Nanobody edits against a DUF3781 domain-containing protein

The target, a DUF3781 domain-containing protein from a Hyphomicrobiales bacterium: MDKQYLVIEDTKKLIAANFTNTEMGLVRIAKNLNLQEMDESEIVRHCHKIILSTPISKIKVRGKNYYLYSHEYLAVLTINRSSLGIITAKPYL

The starting nanobody, numbered sequentially along its chain: QVQLQESGGGLVQAGGSLRLSCAAAGRTSSIQIVGWFRQAPGKEREFVGTMYPKVGVTYYADSVKGRFIISRDNAKNTVYLQMNSLKPEDTAVYYCAARTPYSRNYLDYDYWGQGTQVTVSS

Backbone model:
């Protein structure tokens, strides 16, 4: 049995419906992406847009996480596979 | 601690409309997601849609998209499910549930309501 998980469209729908943010996670995302002028609601909406716009081919599984590589938003989201909590975001060029 | 109570269920003719309410009480500031679920007799609980009350973002299962609308009234700590163009297959007990950001598993909502029956007759 294989630990690798193939990402399919149902996985992206699952993330879009169920992702969460902690207060500290939102602060980290804002800092890493230079979004400190955005309020929490705007940052959550930004994450939602990244999730919806990331093609399945740019969603990778590694260990306990999904990695969403967004060319449109120049960001990589790290999302825990069990909780669907967004751990962090980093610039992606 | 959070308490959830659904209301607004009942009997309705096919093609009709019904609005459900999910009122939250207690430490409601911890709620990040409200989910709507339904369960017909002998079937597994089915996802209907989610609402992020602080943000206003929604997401819907394909089976209800375009017919059901989730809205919120944050002053009342209430999330609504407007159900339009109802079909007999929509007959179920409807549940609202709430998640905090601290859940370890996205399948395990932290708080659940008791459910409200919706019956759609032909």

All structures and binding effects here are computed predictions, and none has been measured.

Mutant 1. Q32→N in CDR1 joins P101→T and S103→Y in CDR3. The predicted effect is strongly negative against the starting design, which remains the incumbent. Binder Q32 lies against target T20 and N21 and hydrogen-bonds to the N21 backbone, while binder P101 rests on target T22. The mutant cannot be placed reliably; shorter reach at 32, lost rigidity at 101 or added bulk at 103 could each contribute.

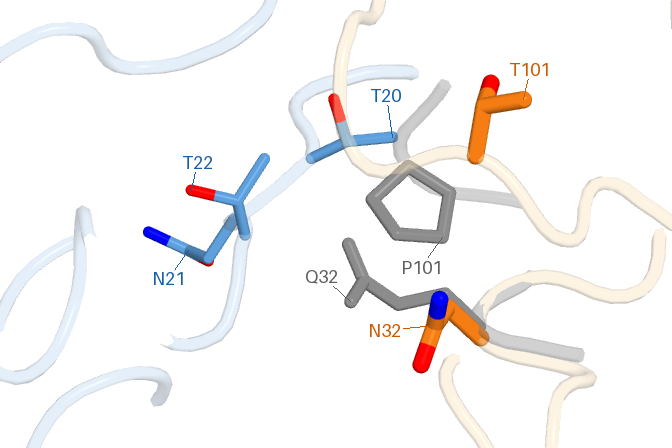
Q32→N and P101→T overlaid on the earlier pose near target T20, N21 and T22, with old side chains gray, new ones orange and target residues blue. The close-ups each come from a single predicted structure, whose polar contacts are dashed; the discussion ignores those that don't recur across predictions.

Mutant 2. For R104→G, N105→A and Y106→L, all in CDR3, the predicted effect is negative by a wide margin. The incumbent pairs its backbone at 104 and 106 with that of target S83 and S82, and its Y106 contacts target L14, N18 and L84. No dependable pose remains, perhaps because glycine loosens the pairing or leucine covers less surface.

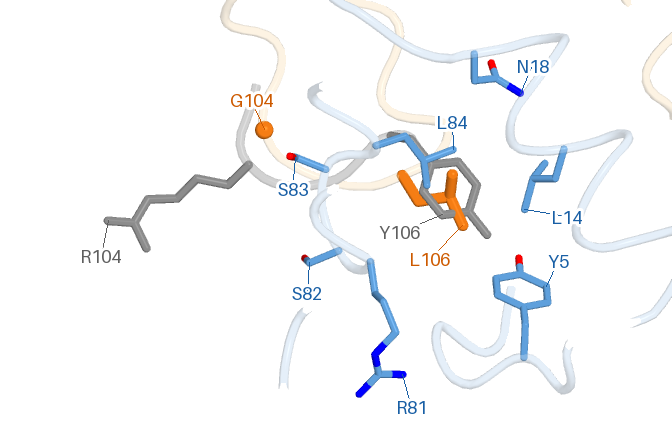
Y106→L and R104→G near target L14, N18 and S82 to L84.

Mutant 3. Q32→R, P101→R and Y106→S together have a large negative predicted effect. Long, charged side chains replace the binder's contacts with target T20 to T22, and serine removes the ring beside target L14 and L84. The pose becomes uncertain, and the causes cannot be separated.

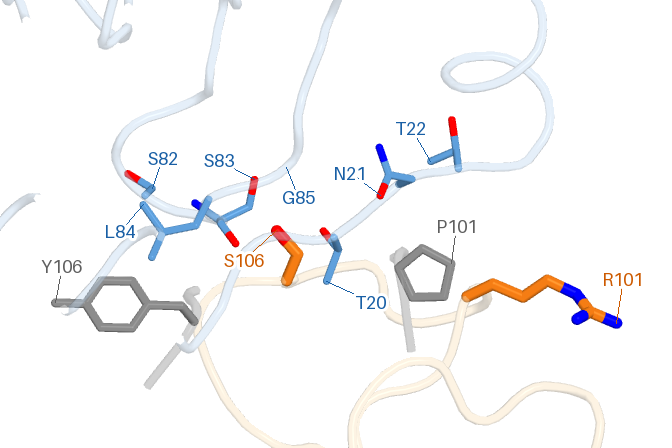
Y106→S and P101→R overlaid on the earlier pose near target T20 to T22 and S82 to L84.

Mutant 4. The single CDR3 edit R99→Q is strongly negative in the prediction. Binder R99 hydrogen-bonds to the backbone of target N18 and S83, linking separate stretches of the site. With glutamine there is no reliable pose, suggesting that this link needs arginine's reach and hydrogen-bond donors.

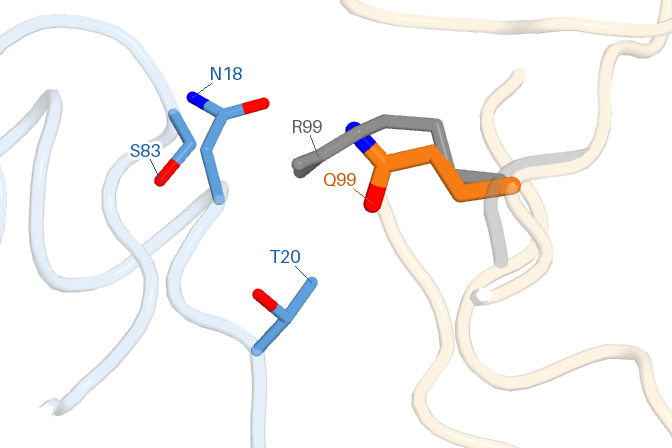
R99→Q overlaid on the earlier pose near target N18, T20 and S83.

Mutant 5. I33→F in CDR1, Y52→D in CDR2 and R99→K give a sharply negative predicted effect. Binder I33 touches target N18 and T20, and binder Y52 lies against target F19 and bonds to its backbone. Aspartate ordinarily cannot donate a hydrogen bond, and lysine lacks arginine's broad, planar tip. Either could help explain the unresolved pose, as could crowding at 33.

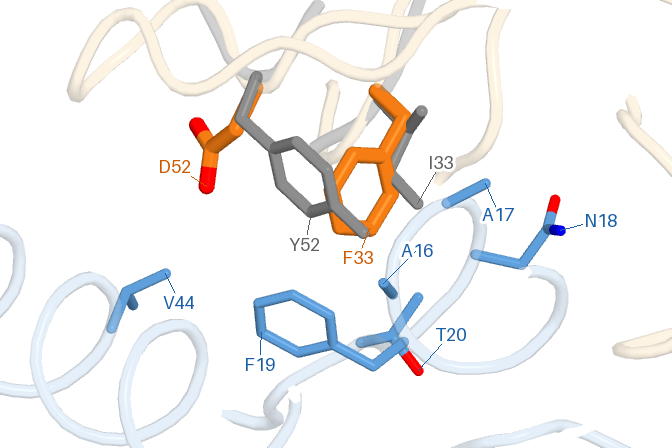
I33→F and Y52→D overlaid on the earlier pose near target A17 to T20.

Mutant 6. With Y102→E alone, the predicted effect is again strongly negative. The incumbent's CDR3 tyrosine rests on target T22, whereas the mutant finds no dependable placement. A flexible carboxylate probably cannot replace the ring's flat contact surface.

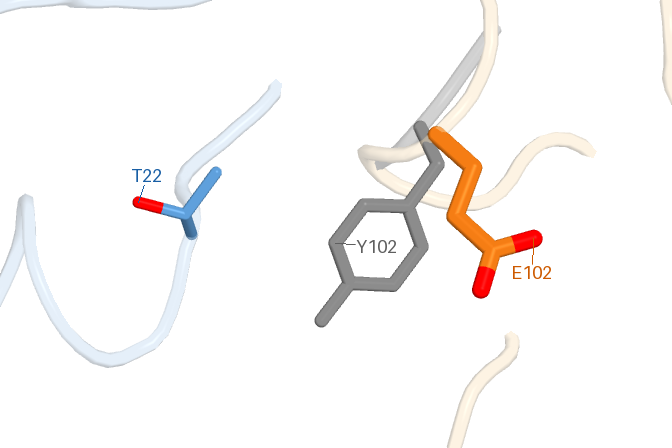
Y102→E beside target T22.

Mutant 7. T58→S in CDR2 accompanies R99→K and Y106→R, with a large negative predicted effect. Binder T58 only grazes target H48, so the likelier reasons for the uncertain pose are losing R99 and putting a charge beside target L14 and L84.

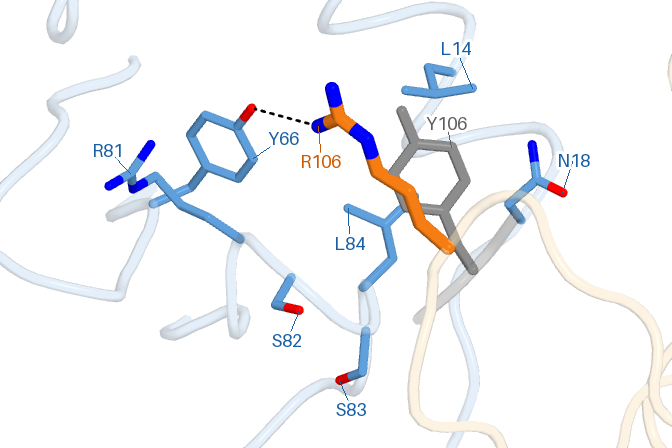
Y106→R near target L14, N18 and S82 to L84.

Mutant 8. The edits are Y52→Q, R99→G and R104→Y, and the predicted effect is heavily negative. Glycine removes the side chain linking target N18 and S83, and no reliable pose emerges. Given mutant 4, that loss may suffice, so little is learned about the other edits.

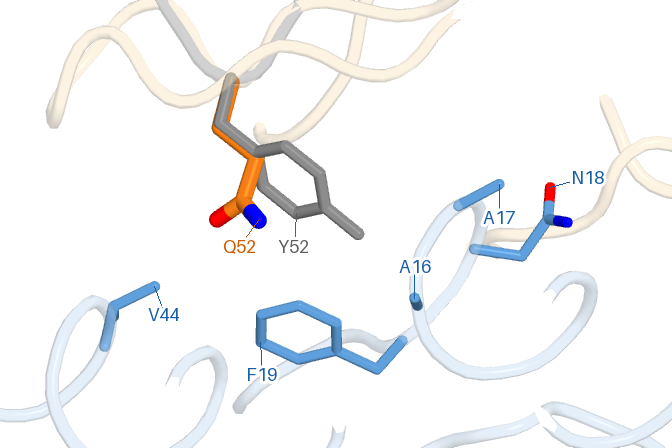
Y52→Q overlaid on the earlier pose near target A16 to F19.

Mutant 9. Combining Y52→N with N105→D and L107→R has a strongly positive predicted effect, and this mutant becomes the incumbent. Binder N52 only brushes target A17 and F19, giving up tyrosine's bond, and binder D105 stays marginal to target S82 and S83. Binder R107 forms a salt bridge with target D2, where leucine had no lasting contact.

Binder K54, V57 and Y59 gain contacts with target V44, A17 and L14 respectively, while binder Q32 and Y106 lose their packing against target N21 and N18. A smaller residue at 52 may let CDR2 settle closer, but no edit can be credited alone.

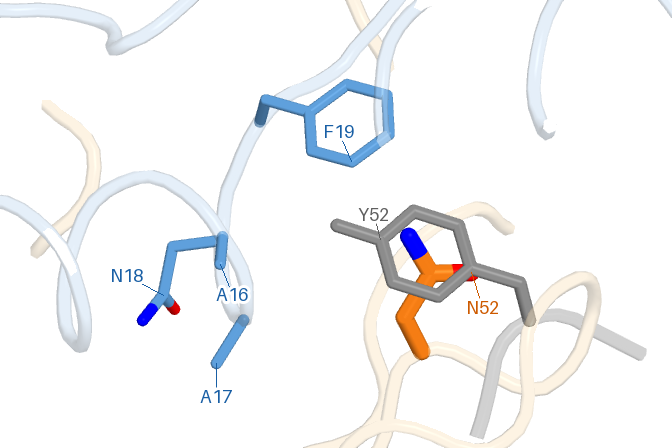
Y52→N near target A16 to F19.

Mutant 10. R104→I has a positive predicted effect and is carried forward. Both binder residues make the same backbone hydrogen bond with target S83, so the contacts do not explain the gain. Beta-branched isoleucine may favor the extended backbone that this pairing needs.

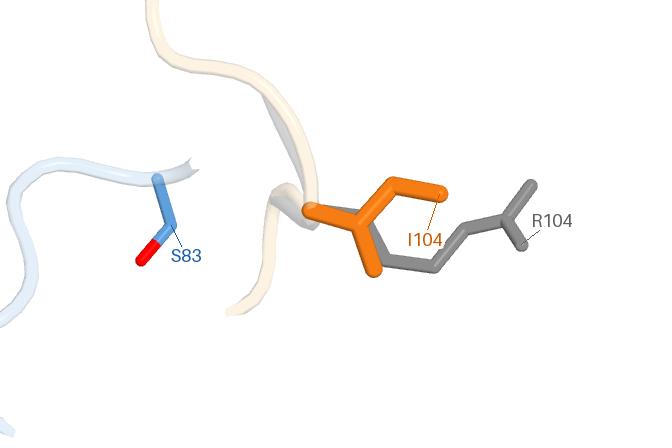
R104→I beside target S83.

Mutant 11. For Y59→H, Y102→R and D105→N, the predicted effect is strongly negative. In the incumbent, CDR2 residue Y59 hydrogen-bonds to target D10 and lies along D10, K13 and L14; the shorter histidine touches A17 instead. Binder R102 loses the contact with target T22, position 105 stays peripheral, and binder N52 loses its hold on target A16 and A17. Small gains at target V44 and S82 apparently cannot compensate.

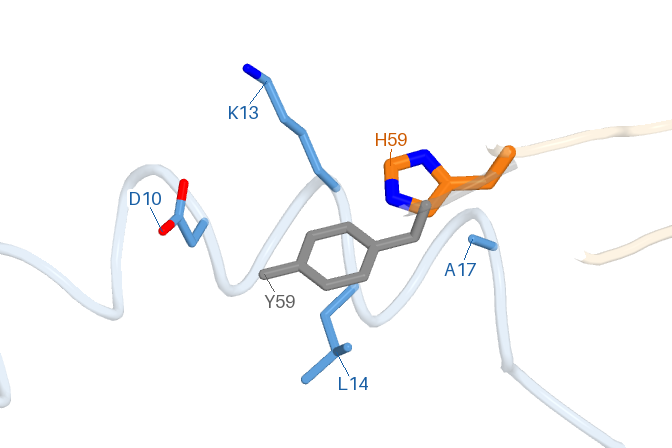
Y59→H near target D10, K13, L14 and A17.

Mutant 12. P53→L in CDR2 is positive in its predicted effect, giving a new incumbent. Neither residue makes lasting contact with the target, but neighboring binder N52 gains a backbone-to-backbone hydrogen bond with target A17 and a bond to the F19 backbone. Removing proline's constraint plausibly lets the loop fit better.

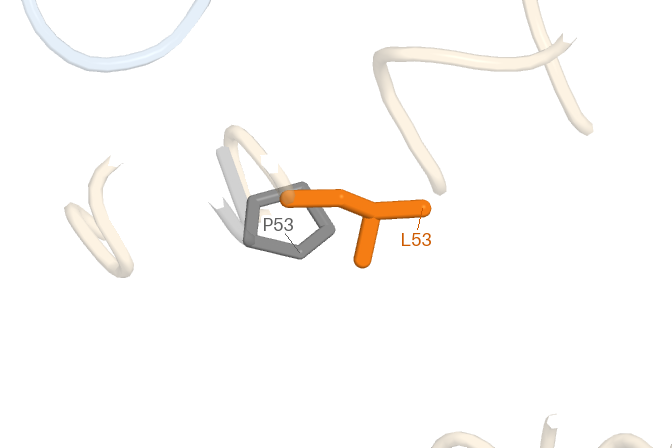
P53→L, with no target residue close enough to be drawn.

Mutant 13. V57→N, Y59→R and Y106→Q produce a large negative predicted effect. Binder V57 sits against target A16, A17 and H48, and both tyrosines touch target L14. Making these largely nonpolar contacts polar may be why the mutant cannot be positioned reliably.

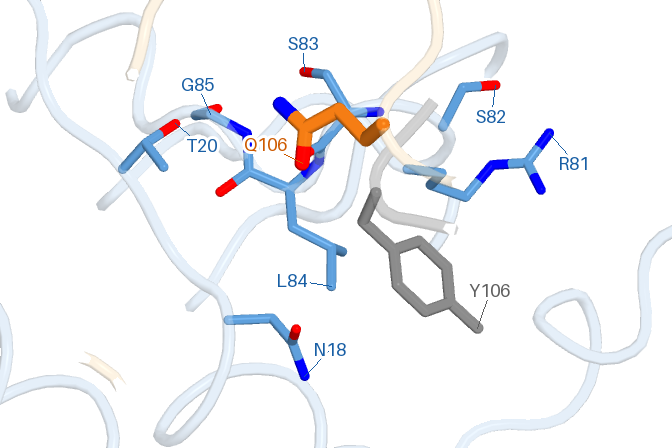
Y106→Q overlaid on the earlier pose near target N18 and S82 to L84.

Mutant 14. With N52→F, D105→K and Y106→M, the predicted effect is steeply negative. Phenylalanine cannot reproduce the side-chain bonds from binder N52 to the backbone of target A16 and F19, lysine reverses the charge at 105, and methionine replaces the ring beside target L14 and L84. The pose is unresolved, with no single cause identifiable.

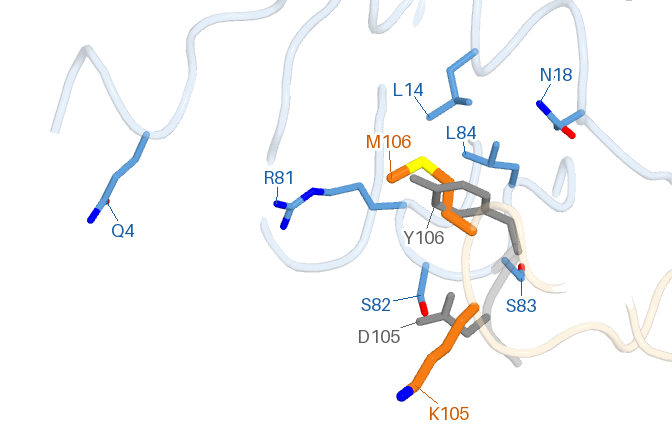
Y106→M and D105→K near target L14 and S82 to L84.

Mutant 15. I33→Y alone has a negative predicted effect. The binder's tyrosine trades target T20 for A17 and F19, keeps N18 and bonds to the F19 backbone, but the pose shifts. Binder Q32 leaves target T20 and N21, and binder N52 loses its backbone pairing with target A17. Both now bond to target H48, and binder T50 to target N18. The ring seems too large for the original fit, despite these new bonds.

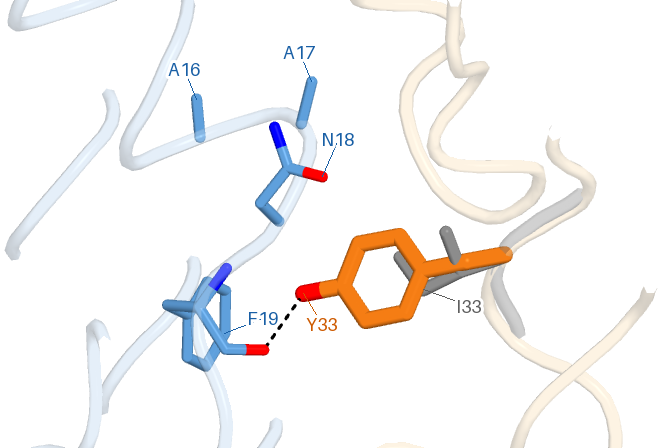
I33→Y near target A16 to F19, with the old binder overlaid on the new pose.

Mutant 16. The predicted effect of I104→V is essentially neutral, and the incumbent stays. The backbone bond to target S83 persists, consistent with beta-branching mattering more than isoleucine's extra carbon.

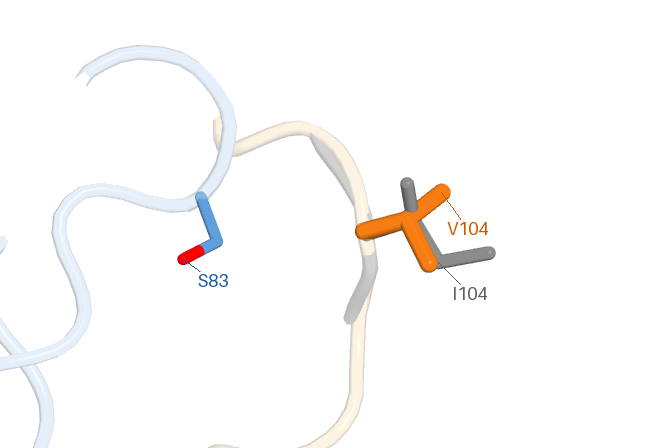
I104→V beside target S83.

Mutant 17. N52→R, K54→I and Y106→G have a strongly negative predicted effect. Binder R52 keeps the bond to the target F19 backbone and reaches N21, but loses the bonds to A16 and A17. Binder I54 touches target S41 as well as V44. Binder G106 retains the backbone pairing with target S82 but leaves L14 and L84 uncovered, and binder Y59 loses target D10. Backbone pairing apparently cannot offset these combined losses.

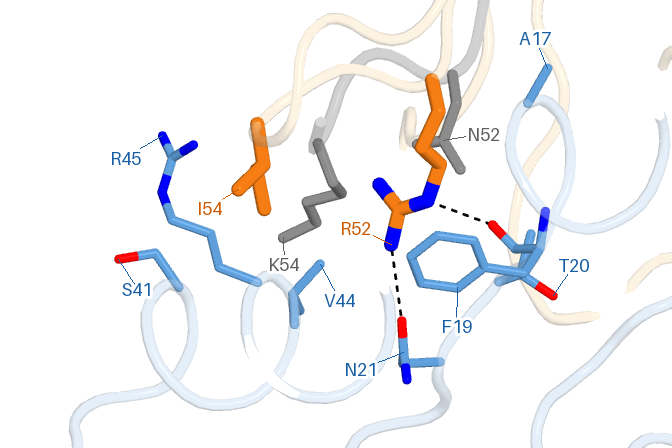
N52→R and K54→I near target A17, F19, N21, S41 and V44.

The best design overall is mutant 12, carrying Y52→N, P53→L, R104→I, N105→D and L107→R. Its modelled interface is confident, and its predicted effect relative to the start is strongly positive.

Final sequence: QVQLQESGGGLVQAGGSLRLSCAAAGRTSSIQIVGWFRQAPGKEREFVGTMNLKVGVTYYADSVKGRFIISRDNAKNTVYLQMNSLKPEDTAVYYCAARTPYSIDYRDYDYWGQGTQVTVSS

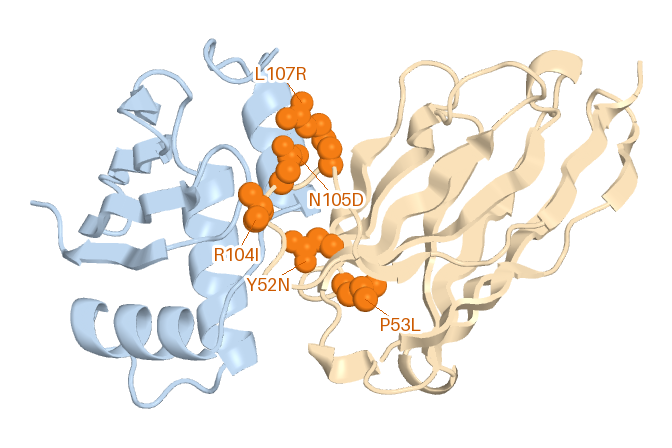
The final complex, with the target pale blue, the binder pale orange and side chains that differ from the start as orange spheres.

The predictions favor a binder that satisfies the target's backbone at A16 to N21 and S82 to S83 and covers the nonpolar surface nearby. Single edits support arginine at binder 99, tyrosine at 102, compact isoleucine at 33, isoleucine or valine at 104, and leucine over proline at 53.

Evidence from combined edits is weaker. It favors small, polar N52 against target A16 to F19, nonpolar V57 against A16, A17 and H48, Y59 along D10 to L14, and Y106 over L14 and L84, with Q32 and P101 beside T20 to T22. Binder D105 and R107 are retained, although neither is tested alone and the salt bridge to target D2 is not among the final contacts. The predictions argue against shortening R99, putting a charge at 102, adding a ring at 33, or replacing the interface tyrosines at 59 and 106.